Biochemist: The target is urease accessory protein UreE: MLKVTKVIPQGRGLAAVLLKRAATVELAWDQRQQAAFSATDSGGRALAVALPPGSALRGGDVLLAEDGSLVQVRAAPQPVMVVRACAEHGSPRDLLRVAYQLGSQHVAVEVQADGLLLAPDAALAQRLRQQHLIVSDAMAGFDPDTGSGLAAGPAHDHAHHAHGHAQGHDHAHGHGHDHDHGHVHGPGCQHDH

The starting minibinder is: LKKKKREGLTEDERDFEELEEELEKLLKGMVMDEEFKEELAKDKEEFMRKYGEESRADALAYYVNFVRYKYDNYLEELRKQ

Computed backbone of the complex, before any changes:
């Protein structure tokens, strides 16, 4: 097994010539949240990944192995829900509002040009369809936007790196109630509003 | 066909030249004692011997990345002192 204890975030600082010769590894989002795991790279090598506690990986991060090998992380195709605005009456505003709502509830969201990706969640899917959004299942890479440089508040990770201790903004406040977790019936997109 | 040599170089040969430049840049940014420099020189010979017959570019790429790995560990050890 090849030991991996170092990560170069997004391959930053690596020359293109090094990256083009690197192996790849496909990892699902849940695997990428683990600091320690085993995997097999594109060349068939067994990897023993052991990162500092609390580490997480994104697609595009580069693993640096003890023997000098680079392994680029790719987001493996996995089950996701795709959220889109209604074709007839939807607008980009609909998706922006939903992304804001989901972010305020600490839901992992990947923002794309014409939609949102979420982890599968039947109850959430029903609530989104109730708001006249189109929700469909797909297989795709999933690399949610979490703990961005702008978000100093609700993520625990920001307390370590954003500015030392930003404890006053942690998500410990605001136990928002979702009182519309009721039932959903009827399709979304076919309704004009 | 000397200039053709550069334009007609194999991908491996072009990459090797780029990797030499990357190694120079990397080493210029390092502050290290003579013992560590000697270790790196031995490591380079090992990598080129081990991998260089199949691909000189691969051997050098592995070495460049290994230098990063080893220097990071070296700095970490210095901070503990």
């Amino acid at each position: 097994m090849l030991k991996v204890t170092k990560v170069i975030p997004q391959g930053r600082g690596l020359a293109a010539v090094l990256l083009k010769r690197a192996a790849t590894v496909e990892l699902a989002w849940d695997q990428r949240q683990q600091a320690a795991f085993s995997a097999t790279d594109s060349g068939g090598r067994a990897l023993a990944v052991a990162l500092p506690p609390g580490s997480a990986l994104r697609g595009g991060d580069v693993l640096l192995a003890e023997d000098g090998s680079l392994v680029q992380v790719r987001a493996a195709p996995q089950p996701v829900m795709v959220v889109r605005a209604c074709a007839e009456h939807g607008s980009p505003r609909d998706l922006l509002r939903v992304a804001y709502q989901l972010g305020s509830q600490h839901v992992a969201v990947e923002v794309q040009a014409d939609g949102l990706l979420l982890a599968p969640d039947a109850a959430l899917a029903q609530r989104l369809r109730q708001q006249h959004l189109i929700v469909s299942d797909a297989m795709a890479g999933f690399d949610p936007d979490t703990g961005s440089g702008l978000a100093a508040g609700p993520a625990h990770d920001h307390a370590h790196h954003a500015h030392g201790h930003a404890q006053g903004h942690d998500h410990a406040h605001g136990h928002g109630h979702d009182h519309d977790h009721g039932h959903v019936h009827g399709p979304g997109c076919q309704h004009d509003h | 066909l000397k200039k053709k040599k550069r334009e007609g170089l194999t991908e491996d040969e072009r990459d090797f030249e780029e990797l030499e430049e990357e190694l120079e840049k990397l080493l210029k940014g390092m502050v290290m004692d003579e013992e560590f420099k000697e270790e790196l020189a031995k490591d380079k010979e090992e990598f080129m011997r081990k991998y260089g017959e199949e691909s000189r570019a691969d051997a050098l790429a592995y070495y460049v990345n290994f230098v990063r790995y080893k220097y990071d560990n070296y700095l970490e050890e210095l901070r503990k002192q």

Structural biologist: All structures and binding effects here are computed predictions, not measurements.

Biochemist: Suppose the binder acquires L19Y and N65F together. Which way does binding move?

Structural biologist: Sharply downward, by prediction. In the starting binder, Leu19 on helix 2 rests against the target's Val17 and Leu18. Asn65 on helix 4 hydrogen-bonds to the backbone of the target's Gly68 and touches Leu70. The mutant has no reliable bound arrangement, so its contacts are unknown. The larger aromatic rings may crowd the interface, but neither change can be blamed individually.

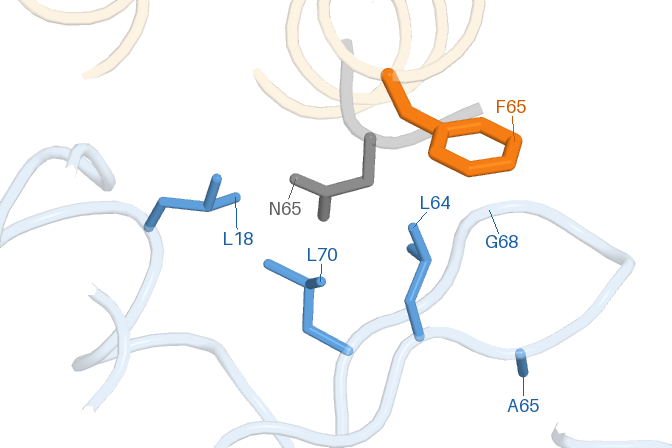
The N65F site near target Leu18, Leu64, Gly68 and Leu70, with the old side chain gray, the new one orange and target residues blue. Here and below, any dashes link polar atoms that lie close in one sampled model; the text goes by what most predictions agree on, which may be fewer bonds.

Biochemist: Is Y69M neutral for binding?

Structural biologist: No, it's predicted to help, and this mutant becomes the parent sequence for further changes. Tyr69, on binder helix 4, lies against the target's Lys6, Leu64 and Glu66. Methionine keeps the Lys6 and Leu64 contacts and adds none. Its flexible, nonpolar chain may simply fit the leucine and the hydrocarbon part of the lysine more comfortably than a rigid ring.

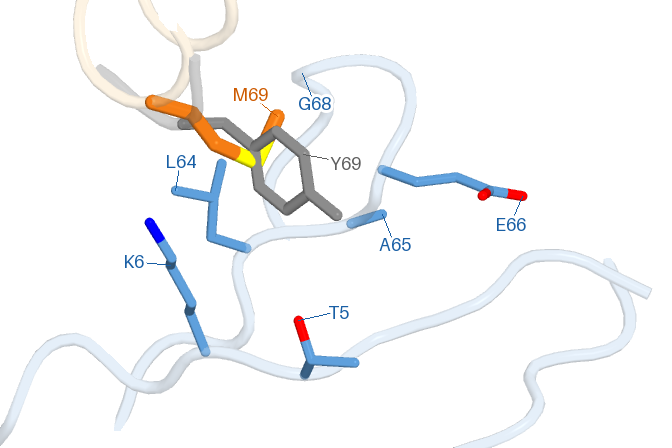
Y69M beside target Lys6, Leu64 and Glu66.

Biochemist: Would you tag Y62R as better, worse or a tie?

Structural biologist: Better in the predictions, so it joins Y69M in the parent sequence. Tyr62 on helix 4 touches the target's Gly68 and Ser69. Arginine still meets Gly68, and it forms a salt bridge with the target's Asp67 and a hydrogen bond to that residue's backbone. This pairing plausibly outweighs the nearby positive charge of target Arg45 and the loss of binder Asp58's salt bridge to target Arg21.

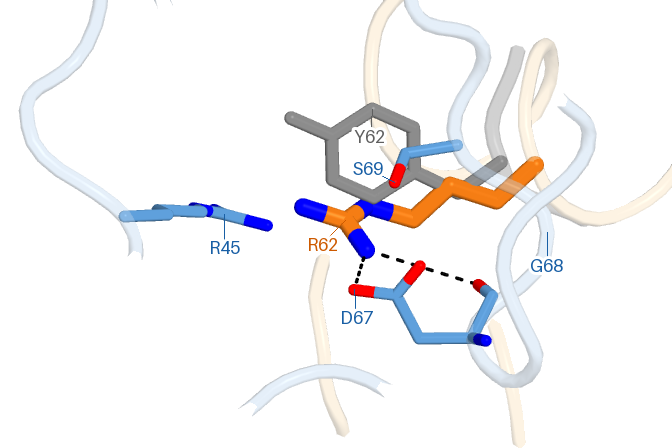
Y62R with target Arg45, Asp67, Gly68 and Ser69.

Biochemist: True or false: D15P would outperform the parent sequence.

Structural biologist: False, they're expected to tie, so Asp15 stays. This helix 2 residue touches the target's Val17 and forms salt bridges with Lys20 and Arg21, whereas proline only grazes Val17 and Arg21. Binder Glu11, Asp12 and Ser55 also lose their polar links to that basic patch. Meanwhile, binder Asp72 and Glu76 gain salt bridges to target Lys6, which may compensate.

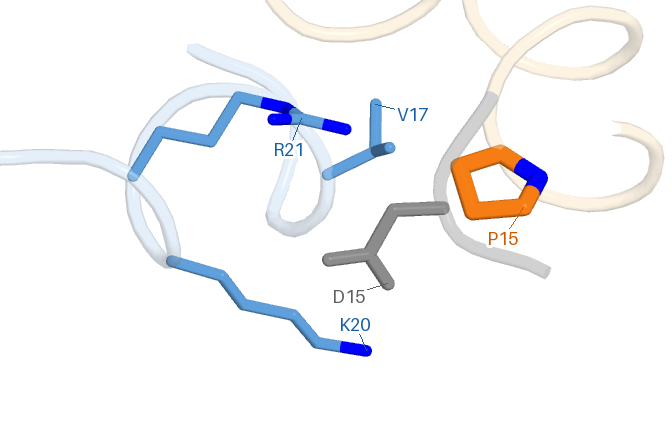
D15P alongside target Val17, Lys20 and Arg21.

Biochemist: Is L19W affinity-enhancing, affinity-reducing or neutral?

Structural biologist: Strongly affinity-reducing, as modelled. Binder Leu19 sits against the target's Val17 and Leu18, and with tryptophan there the binder can't be placed with confidence. Both mutants with an aromatic residue at 19 fare badly, and here it is the only change. I infer that this hydrophobic spot has room for leucine but little more.

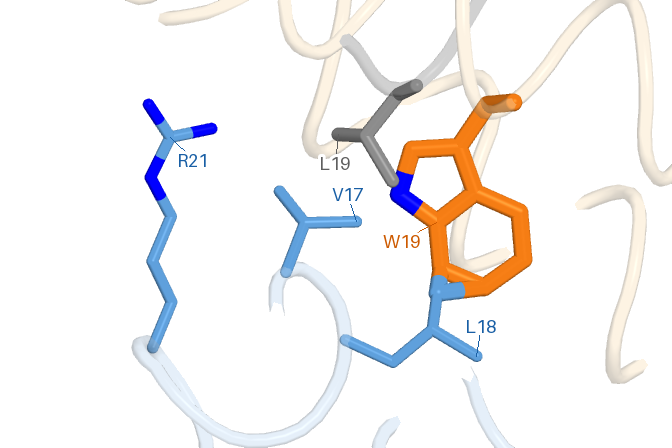
L19W near target Val17, Leu18 and Arg21.

Biochemist: How does D12E compare with the parent sequence?

Structural biologist: It probably matches it in predicted binding, and isn't kept. Asp12 on helix 2 forms a salt bridge with target Arg21. Glutamate has the same charge on a longer chain but finds no stable partner. Binder Asp58 regains its bridge to Arg21, so one acidic residue may be standing in for another.

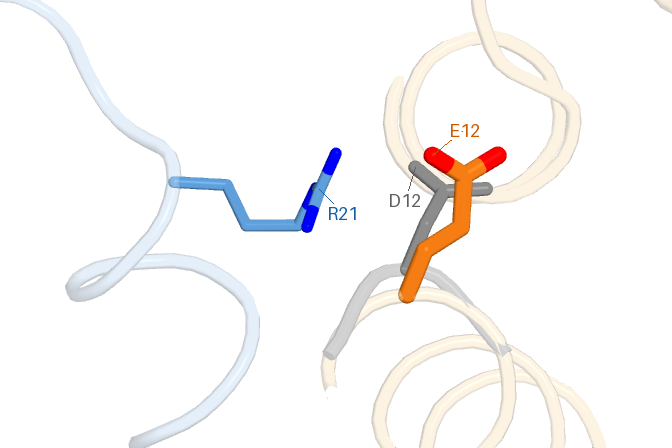
D12E and target Arg21.

Biochemist: If the parent sequence picks up A61L, where does binding go?

Structural biologist: Probably nowhere; the prediction is flat and alanine stays. Ala61 on helix 4 only brushes the target's Leu18 and Gly68, while leucine reaches Leu18 and Arg21. Binder Asp58 again pairs with target Arg21, and binder Arg62 settles against target Asp67. However, binder Val64 loses contact with Leu18, so the added bulk may just redistribute the packing.

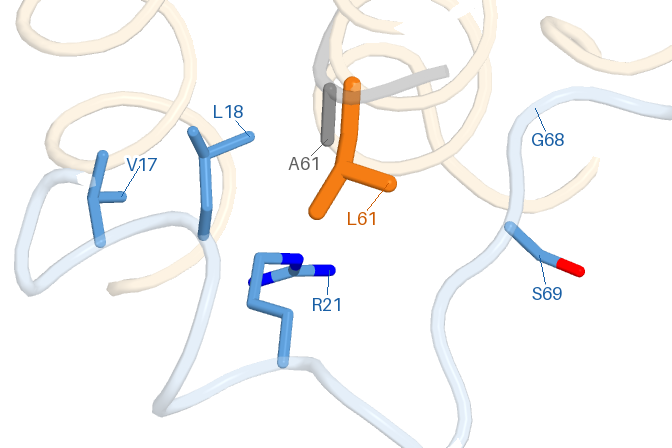
A61L among target Val17, Leu18, Arg21 and Gly68.

Biochemist: Is combining D15L with V64A neutral?

Structural biologist: No, it's predicted to be detrimental. Leucine at 15 touches target Lys20 but can't make aspartate's salt bridges to Lys20 and Arg21. On helix 4, shortening Val64 to alanine leaves little contact with target Leu18. Binder Arg14 also ends up near the like-charged Lys20. Any of these could contribute, though the tie for D15P cautions against blaming the lost bridges alone.

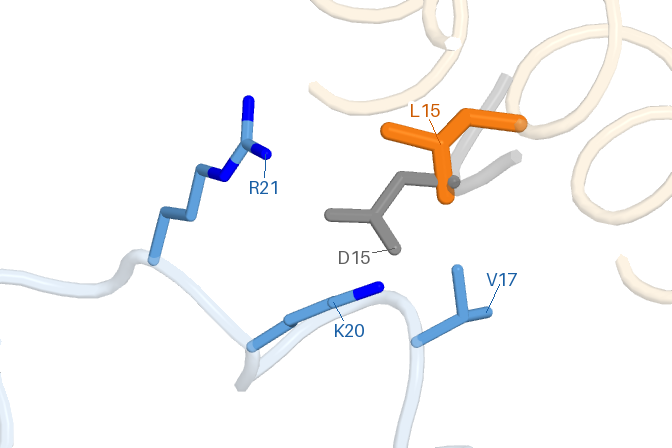
The D15L site with target Val17, Lys20 and Arg21.

Biochemist: Better, worse or a tie for N65V?

Structural biologist: A predicted tie, so Asn65 remains. Valine gives up the hydrogen bond to the backbone of target Gly68 and nestles against the target's Leu18, Leu64 and Leu70. Other contacts shift too: binder Arg68 gains a hydrogen bond to the backbone of target Arg12, for example, while binder Met69 leaves target Lys6. Compact hydrophobic packing seems a fair exchange for the polar contact.

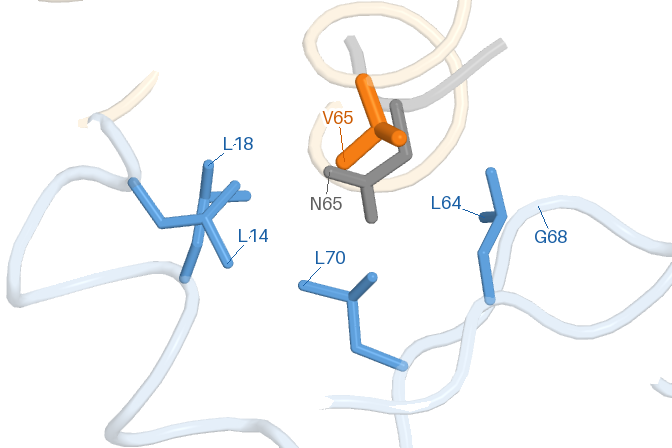
N65V amid target Leu18, Leu64, Gly68 and Leu70.

Biochemist: True or false: E18F would bind better than the parent sequence.

Structural biologist: False, their computed binding is about equal, and the change is dropped. Glutamate and phenylalanine at this helix 2 position both lean on target Val17, so the ring finds no new partner. Binder Asp12 and Ser55 lose their links to target Arg21, with no evident net cost.

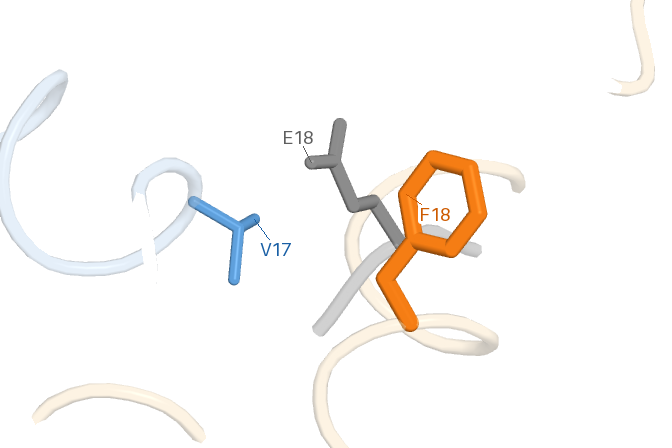
E18F next to target Val17.

Biochemist: How would you classify the effect of K37E plus A61N on affinity?

Structural biologist: Enhancing, by prediction, and both enter the parent sequence. Where Ala61 only skims the target, asparagine lies against target Leu18 and hydrogen-bonds to its backbone. Binder Asp15 also gains packing against target Lys20, while binder Ser55 loses its hydrogen bond to target Arg21. Position 37, on helix 3, has no lasting target contact before or after. The new backbone bond is an attractive explanation, since leucine at 61 brings no gain, but no mutant separates these changes.

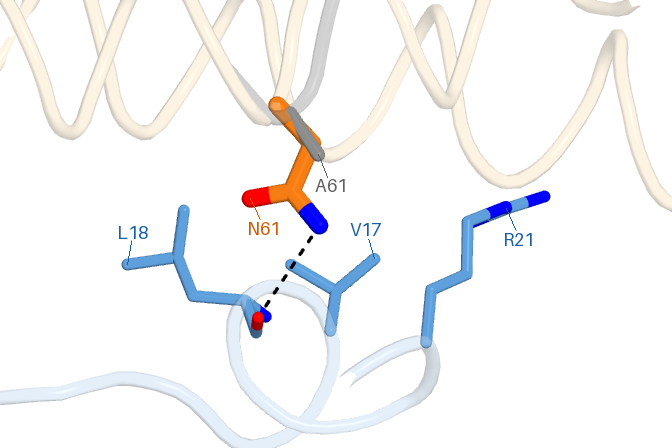
The A61N site beside target Val17, Leu18 and Arg21.

Biochemist: How does K44P measure up against that parent sequence?

Structural biologist: It's expected to underperform by a wide margin. Lys44 on helix 3 has no consistent contact with the target, and the mutant gives no trustworthy complex, so contacts don't explain this. Proline lacks the backbone hydrogen that a helix relies on, and may disturb the binder's fold.

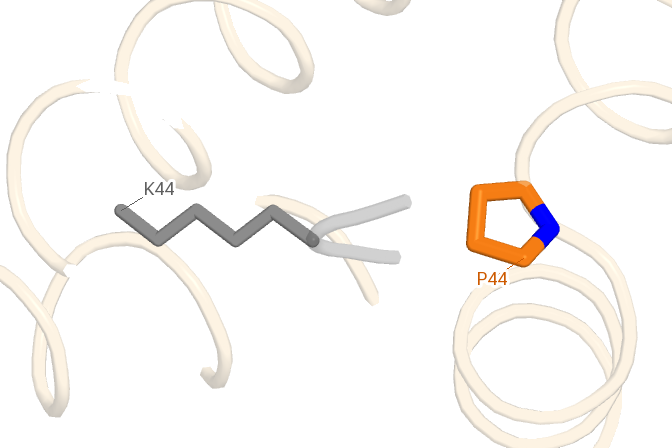
K44P, with the mutant laid onto the parent sequence's pose and no target residue close enough to draw.

Biochemist: Imagine adding N73D and L78K. Which way does binding shift?

Structural biologist: It most likely stays level in the model, so neither is adopted. On helix 4, Asn73's hydrogen bond to target Lys6 becomes a salt bridge, while position 78 has no steady partner on the target as leucine or lysine. It looks like an even trade of polar interactions.

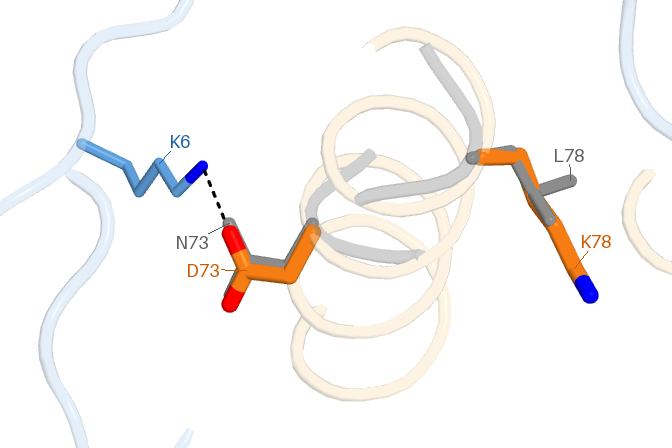
N73D and L78K with target Lys6, the old binder laid onto the new pose.

Biochemist: Is M69K a neutral change?

Structural biologist: No, predicted binding weakens. In the current parent sequence, Met69 touches the target's Lys6, Leu64 and Glu66. Lysine retains only Lys6 and Leu64. Binder Asn73 also loses its hydrogen bond to Lys6, and binder Asp15 its packing against target Arg21. A positive charge probably suits a site beside a leucine and another lysine less well than uncharged methionine does.

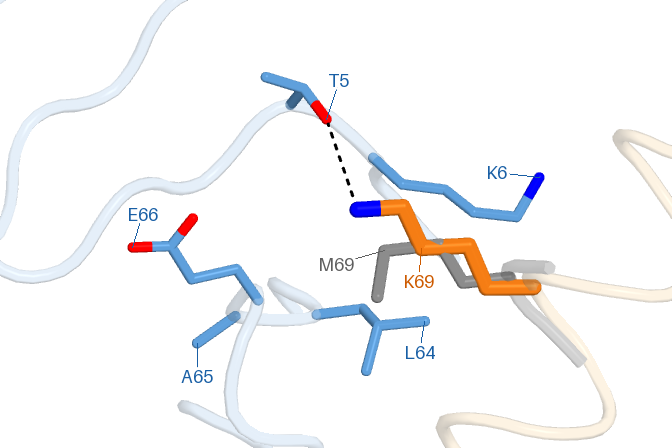
M69K near target Lys6, Leu64 and Glu66.

Biochemist: And N73D by itself: better, worse or a tie?

Structural biologist: A tie in predicted binding, so Asn73 stays. Again a salt bridge to target Lys6 replaces the hydrogen bond. The added attraction may be offset by the cost of pulling water away from a charged group.

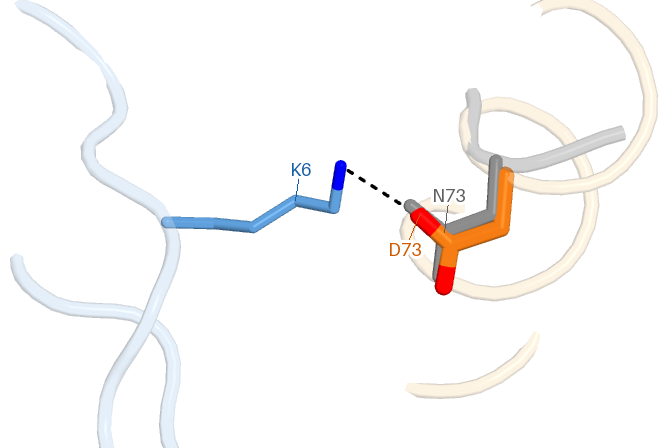
N73D beside target Lys6.

Biochemist: Which design comes out best overall?

Structural biologist: The one carrying K37E, A61N, Y62R and Y69M. It's predicted to bind far better than the start, with a confidently modelled interface.

Its sequence is: LKKKKREGLTEDERDFEELEEELEKLLKGMVMDEEFEEELAKDKEEFMRKYGEESRADALNRYVNFVRMKYDNYLEELRKQ

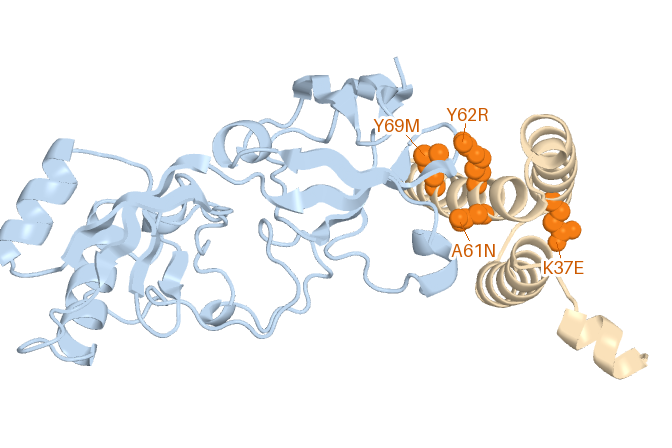
The whole final complex, with the target pale blue, the binder pale orange and side chains that differ from the start as orange spheres.

Biochemist: So what does this target want from a binder?

Structural biologist: The predictions favor moderately sized nonpolar side chains on helices 2 and 4: Leu19 against target Val17 and Leu18, Val64 against Leu18, and Met69 against target Lys6 and Leu64. They also favor polar groups that reach the target's backbone: Arg62 at Asp67, where it adds a salt bridge, and possibly Asn61 at Leu18, whose benefit appears only together with Glu37. Binder position 65 accepts asparagine or valine.

Around these, the binder's acidic Glu11, Asp12 and Asp15 face target Lys20 and Arg21, while its Asn73 and Glu76 meet target Lys6. Individual salt bridges there appear exchangeable, and extra hydrophobic bulk at binder position 18 or 61 brings no predicted gain. The predictions argue against a large aromatic residue at 19, lysine at 69, proline at 44, and combining leucine at 15 with alanine at 64.